Researcher: This site on valyl-tRNA synthetase from Ectothiorhodospiraceae mixes hydrophobic side chains with polar groups across loops, a strand and a helix. How can a nanobody cover the greasy parts while satisfying the polar ones?

The target is: MKMTREYGEGQNIITAYGGGGVQVNQVAHHESVVVLPDQLIPQWPVSRVDDLKLEALEPVLALSPEIVLLGTGPTLRWPPREVLYAIRAQGIGLEVMDTSAACRTYNIVMGEGRRVAAVLLIPG

The starting nanobody, numbered sequentially rather than by an antibody scheme, is: EVQVVESGGGLVQPGGSLRLSCAASGFTFSSFIFNMGWYRQAPGNQHERVAIIGLSGRTEYPDSVKGRFTISRDNAKNTGYLQMNSLKSEDTAVYYCATVLLGDDGFASRYWGQGTQVTVSS

This is the structural model for those sequences.
């Protein structure tokens, strides 16, 4: 018998959401974060979807994700249309949902082996 | 409590084969195994992922083992397997199983076994 805690490398999983943050591999993030299976961009500089501009997403899109999950905070809020069109024009799937739903969807999509990026907005 | 136990390691000659097993148990009523992965670590090296299998059966392998290693799972037994063929001395390592459980709330937890030694030498 024993649960063995190994060094924490493995694909990133989202282990909790709540209390003003997202836990990735049991590490809490209280600012917006971008999660990919093998990469993490902490302290991502956009906290509210209304402030989202394509420039902020460029580092994420450069990682060539198959799909982007945009978690818009505690409730679903749509990003500016120009952001939606620009992402979709590149042939990248985009799903918009609240951050809690994005966390759960990320786990499923990541577990299926797809190149997913979860952009998780956490308002301050 | 959740337990993950590897077995099947041992000493084998170059060119030989081994089959590793990863048995997971102790789940809460509503949790299930979402994906399983095999990782290895040789002394002085970083942890290397060697196989992952998802719920749908989709698999991924790094080039270092592709074509030689095959991951599979038996969901009824909560057990995963790593078939290792054409083994080389550089495959010598402790092999760890990582099991990701998905709860009914949609959040995931990762559990690691204690490891099983694989030694490939003549």
């Amino acid at each position: 018998m024993k649960m063995t805690r190994e060094y924490g490398e493995g694909q990133n999983i989202i282990t909790a959401y709540g209390g003003g943050g997202v836990q990735v591999n049991q590490v809490a993030h209280h600012e917006s974060v971008v999660v990919l299976p093998d990469q993490l961009i902490p302290q991502w500089p956009v906290s509210r979807v209304d402030d989202l501009k394509l420039e902020a997403l460029e580092p994420v899109l450069a990682l060539s994700p198959e799909i982007v999950l945009l978690g818009t905070g505690p409730t679903l809020r749509w990003p500016p249309r120009e952001v939606l069109y620009a992402i979709r024009a590149q042939g990248i799937g985009l799903e918009v949902m609240d951050t809690s739903a994005a966390c759960r969807t990320y786990n499923i999509v990541m577990g299926e082996g797809r190149r997913v990026a979860a952009v998780l907005l956490i308002p301050g | 409590e959740v337990q993950v136990v590897e077995s099947g390691g041992g000493l084998v000659q170059p060119g030989g084969s081994l089959r590793l097993s990863c048995a997971a148990s102790g789940f809460t009523f509503s949790s299930f195994i979402f994906n399983m992965g095999w990782y290895r670590q040789a002394p002085g090296n970083q942890h290397e992922r060697v196989a992952i299998i998802g719920l749908s059966g989709r698999t991924e392998y790094p080039d270092s083992v592709k074509g030689r290693f095959t991951i599979s799972r038996d969901n009824a037994k909560n057990t995963g397997y790593l078939q290792m063929n054409s083994l080389k001395s550089e495959d010598t390592a402790v092999y760890y199983c990582a099991t990701v459980l998905l709860g009914d709330d949609g959040f995931a937890s990762r559990y690691w076994g204690q490891g099983t030694q694989v030694t490939v030498s003549s």

Modeller: All the structures and binding effects discussed here are predicted, not measured.

Researcher: What comes of N to V at position 35 in CDR1, with G to H at position 54 in CDR2?

Modeller: The pair is predicted to improve binding and becomes the running best. Both old residues only graze the target. V35 rests against target G111, while H54 hydrogen-bonds to that glycine's backbone and covers G111 through G113. Either substitution could supply the gain.

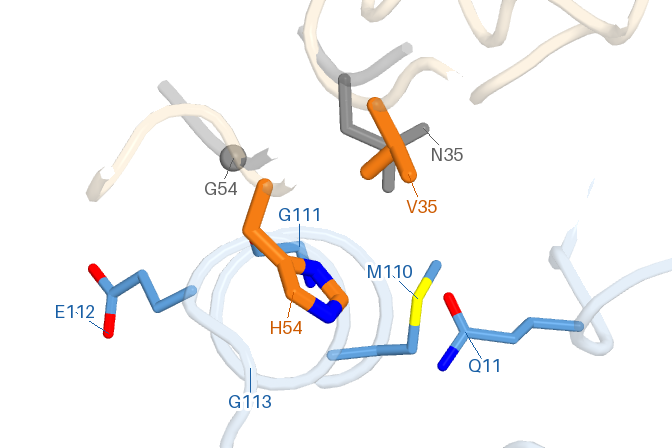
G to H at position 54 and N to V at position 35 near target G111 through G113, with old side chains gray, new ones orange and target residues blue. Only one of the repeated predictions is pictured each time, with dashes for its possible hydrogen bonds; the text counts only contacts that most of the models share.

Researcher: And A to Y at position 108, in CDR3?

Modeller: The calculation strongly disfavors it. Binder A108 touches target I13 and forms a backbone-to-backbone hydrogen bond with I14. Tyrosine yields no reliable binding arrangement, perhaps because such close backbones leave no room for a ring.

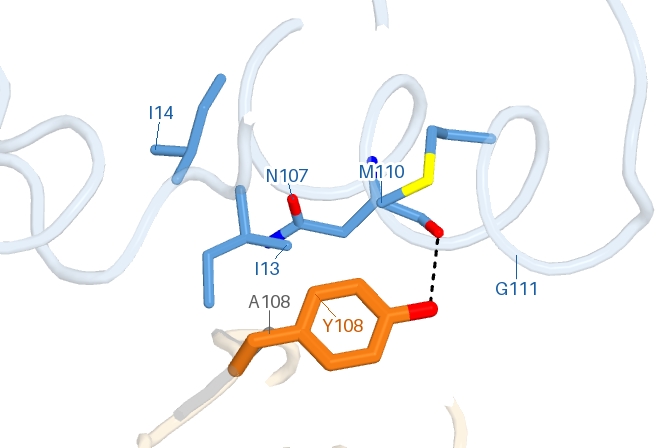
A to Y at position 108, beside target I13, I14 and N107.

Researcher: What about H to Y at position 54, with R to Q at position 110 in CDR3?

Modeller: This variant is predicted to impair binding. Binder R110 lies against target G10 and I13 and hydrogen-bonds to N25 and the Q11 backbone; glutamine merely brushes E6 and Y7. The nanobody shifts, Y54 meets target E9 instead of the G111 region, and binder R49 loses its salt bridge to target D38.

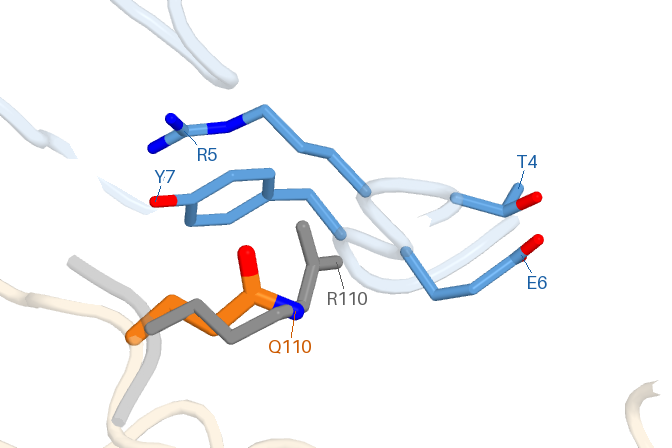
R to Q at position 110 near target E6 and Y7, with the old binder superimposed on the new pose.

Researcher: A to V at position 108, with R to D at position 110?

Modeller: Heavily disfavored by the calculation. No dependable complex emerges. Branched valine may crowd the backbone pairing with target I14, while short, negative aspartate probably cannot reproduce arginine's hydrogen bonds.

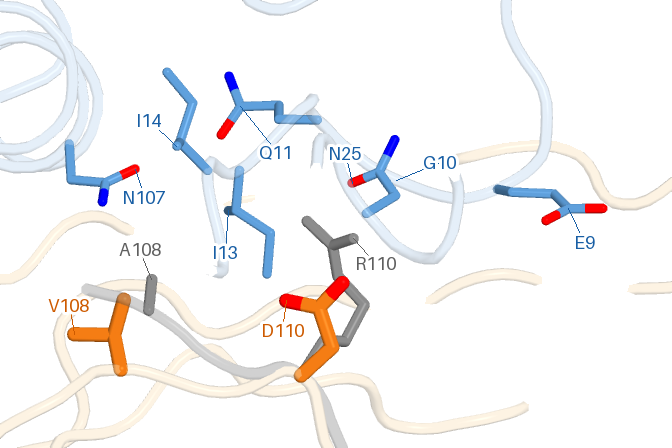
A to V at position 108 and R to D at position 110, overlaid on the earlier pose near target Q11, I13 and I14.

Researcher: V to S at position 35, with F to E at position 107 in CDR3?

Modeller: Predicted binding is severely impaired. Binder F107 spreads over target I14 through Y17 and R104, and V35 touches target G111. The variant cannot be placed reliably, plausibly because polar replacements give up that hydrophobic coverage.

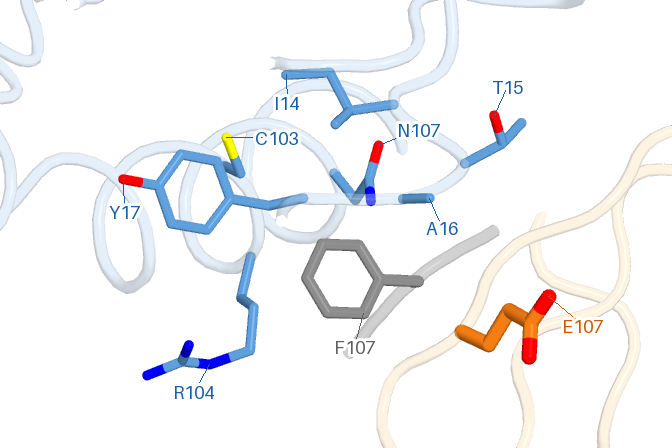
F to E at position 107, overlaid on the earlier pose near target I14 through Y17 and R104.

Researcher: L to Y at position 55 in CDR2, with A to L at position 108?

Modeller: The calculation strongly disfavors the pair. Binder L55 only skims target G111, whereas A108 sits close against I13 and I14. Crowding at 108 is a reasonable guess, but the new geometry is uncertain.

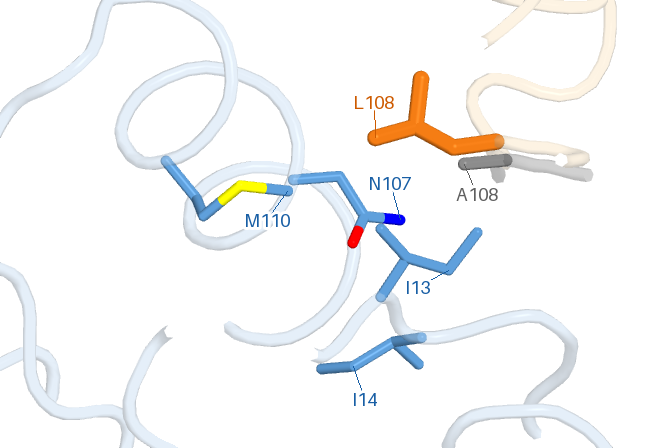
A to L at position 108, beside target I13 and I14.

Researcher: How about G to N at position 106 and R to L at position 110, both in CDR3?

Modeller: They are predicted to impair binding greatly. Binder G106 hydrogen-bonds through its backbone to target N107, possibly in a conformation that suits glycine, and leucine's side chain cannot replace arginine's hydrogen bonds. No trustworthy structure is available to distinguish these explanations.

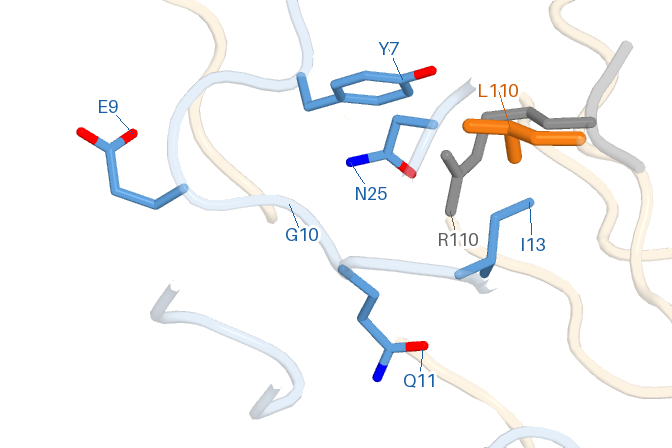
R to L at position 110, near target Q11, I13 and N25.

Researcher: F to G at position 107, with R to D at position 110?

Modeller: This is sharply disfavored by the calculation, which finds no convincing placement. Removing the ring over the target strand and the arginine reaching target Q11 probably strips CDR3 of two anchors.

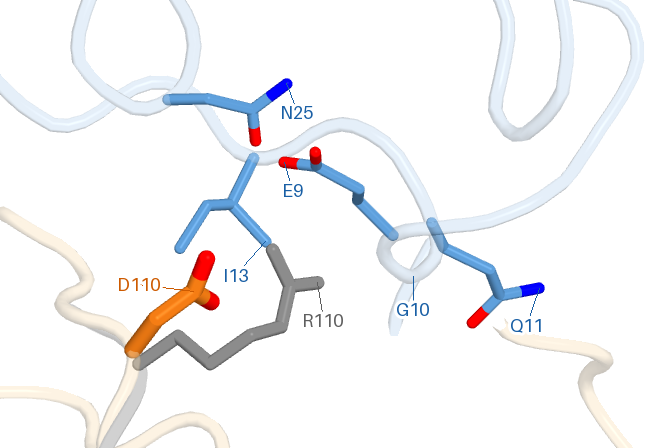
R to D at position 110, overlaid on the earlier pose near target Q11, I13 and N25.

Researcher: F to Q at position 34 in CDR1, with R to F at position 110?

Modeller: A large impairment of binding is predicted. Binder F34 leans on I108 and G111 of the target helix. Glutamine may be too polar there, and phenylalanine lacks arginine's hydrogen-bond donors, though the variant's contacts remain unresolved.

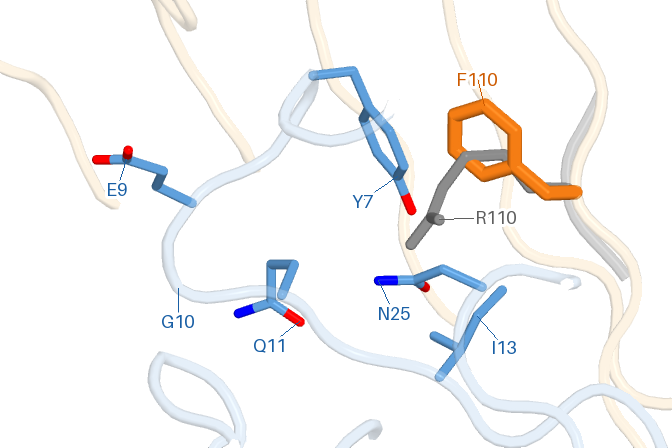
R to F at position 110, near target G10, Q11 and I13.

Researcher: H to Y at position 54, with V to I at position 100 in CDR3?

Modeller: The calculation favors this variant, making it the running best. Y54 still covers target G111 through G113, but its hydrogen bond goes to Q11 instead of G111. I100, like valine, contacts target I13. As the nanobody shifts, its L55 pairs backbones with target G111, and its R49 trades the D38 salt bridge for a hydrogen bond to target Q11. Neither substitution earns sole credit, but the earlier setback with Y54 may owe more to losing R110.

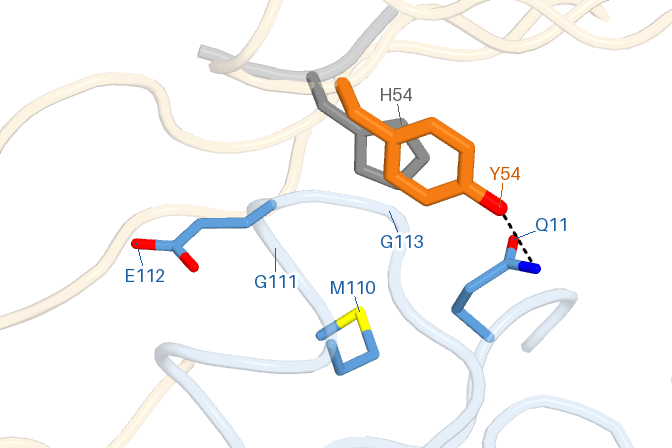
H to Y at position 54, beside target Q11 and G111 through G113.

Researcher: F to Y at position 34, with A to L at position 108?

Modeller: Together they are predicted to impair binding severely. The nanobody moves, and Y34 gains a hydrogen bond to the target I108 backbone. Binder L108 touches target I13 and N107 but lacks alanine's backbone bond to I14, suggesting that bulk pries the chains apart.

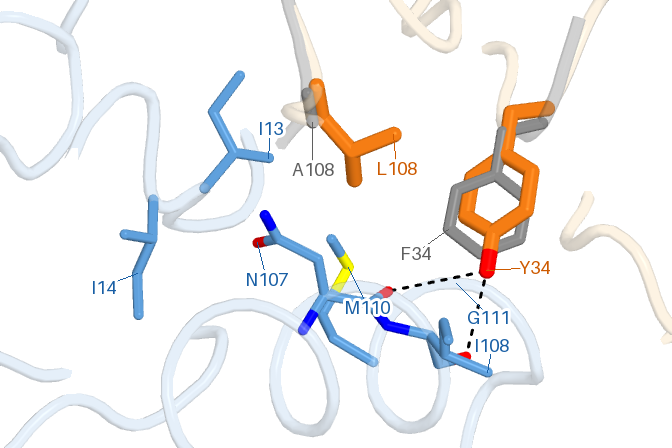
A to L at position 108 and F to Y at position 34, near target I13, I14 and I108.

Researcher: R to Y at position 58 in CDR2, with D to K at position 105 in CDR3?

Modeller: Strongly disfavored by the calculation, with no credible complex. Binder R58 hydrogen-bonds to the target G113 backbone, and D105 lies at the fringe of target R104. Tyrosine may lose that bond, while lysine could repel R104.

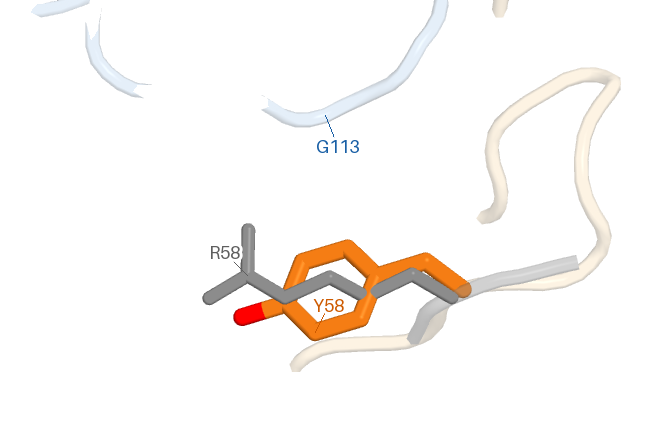
R to Y at position 58, overlaid on the earlier pose near target G113.

Researcher: Y to N at position 54 alone?

Modeller: It is predicted to impair binding. Asparagine hydrogen-bonds to the target G111 backbone but gives up tyrosine's Q11 bond and broad coverage. Binder R49, L55 and S56 also lose hydrogen bonds, so the ring appears to help seat its neighbors.

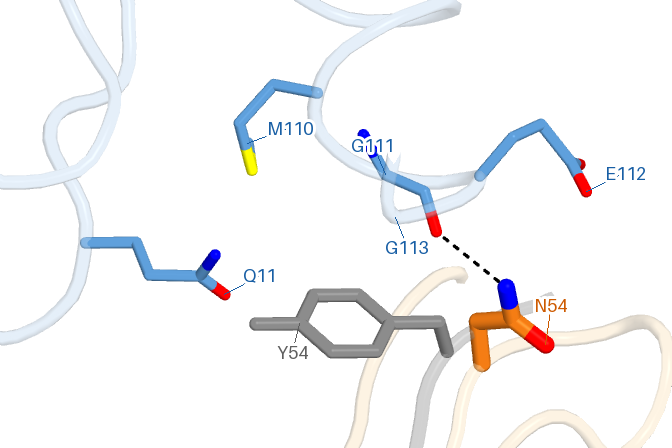
Y to N at position 54, beside target Q11 and G111 through G113.

Researcher: L to H at position 102 in CDR3, with R to Y at position 110?

Modeller: The calculation disfavors this by a wide margin. Position 102 makes only glancing contact with the target helix, before and after. With the nanobody repositioned, Y110 keeps arginine's contact with target I13 and its bond to the Q11 backbone, but loses the bond to the E9 backbone.

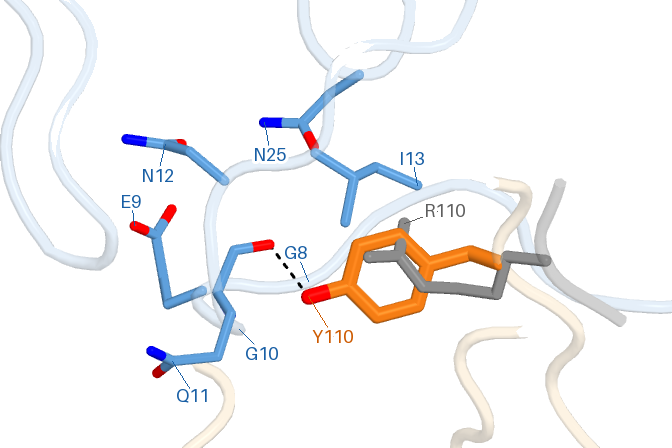
R to Y at position 110, near target E9 through I13.

Researcher: And R to Y at position 110 by itself?

Modeller: That is also predicted to impair binding, though less. Tyrosine again retains target Q11 and I13 while losing the E9 bond, probably because one hydroxyl cannot match arginine's several donors. The comparison suggests that H102 adds a penalty, which its sparse contacts do not explain.

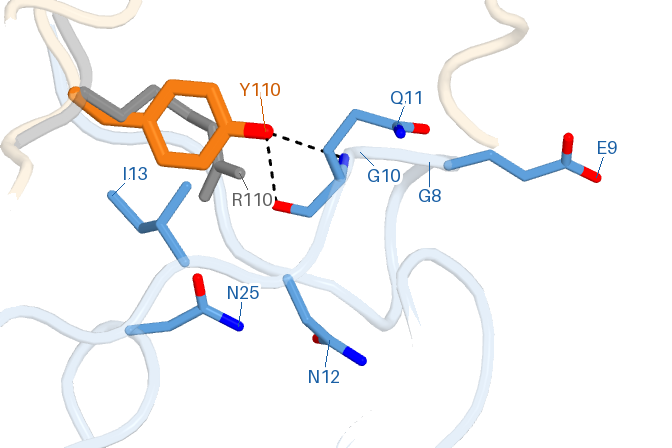
R to Y at position 110, beside target E9, Q11 and I13.

Researcher: G to F at position 106, with R to D at position 110?

Modeller: Predicted binding is greatly impaired, and the nanobody's placement is uncertain. Phenylalanine may distort the backbone that bonds to target N107, while aspartate is a poor partner for the backbone carbonyls of target E9 and Q11.

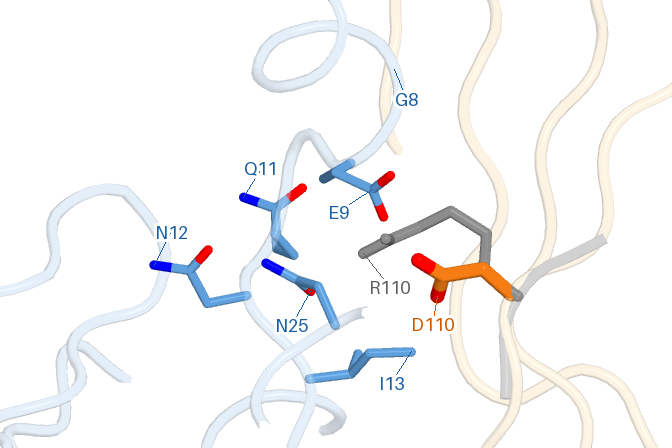
R to D at position 110, overlaid on the earlier pose near target E9, Q11 and I13.

Researcher: F to L at position 34?

Modeller: Leucine is favored by the calculation and joins the running best. It keeps phenylalanine's contacts with target N107 and G111 but drops I108, and binder V35, Y39 and I52 lose contacts too. These losses do not explain the gain; a smaller hydrophobe may simply fit the helix more comfortably.

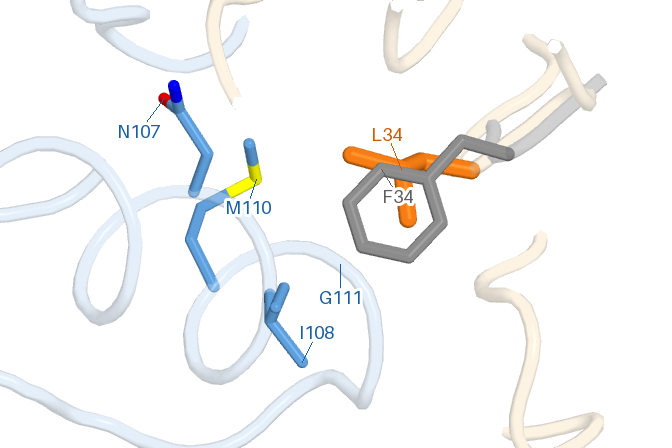
F to L at position 34, beside target N107, I108 and G111.

Researcher: Which design is best overall?

Modeller: The one carrying L34, V35, Y54 and I100, which is predicted to bind far better than the start.

Its sequence is: EVQVVESGGGLVQPGGSLRLSCAASGFTFSSFILVMGWYRQAPGNQHERVAIIYLSGRTEYPDSVKGRFTISRDNAKNTGYLQMNSLKSEDTAVYYCATILLGDDGFASRYWGQGTQVTVSS

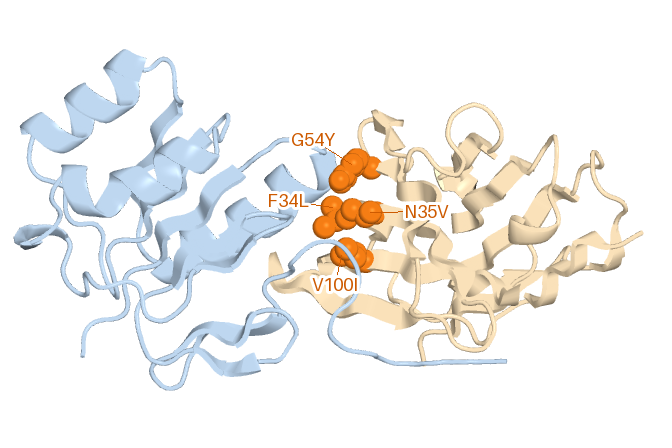
The final complex, with the target pale blue, the binder pale orange and side chains differing from the start as orange spheres.

Researcher: So what does this target want from a binder?

Modeller: The predictions favor hydrogen bonds to its backbone, flanked by hydrophobic contact. In the binder's CDR3, that means small A108 pairing with target I14, and R110 donating hydrogen bonds to the Q11 loop. They also favor keeping flexible G106, aromatic F107 and aliphatic residues at 100 and 35, although that evidence comes only from paired substitutions. Elsewhere, they prefer tyrosine at 54 across target G111 through G113, supported by hydrogen bonds from binder L55, S56 and R58, and leucine at 34 against the helix. They argue against bulk at 108, shrinking 54 to asparagine, and replacing the arginine at 110.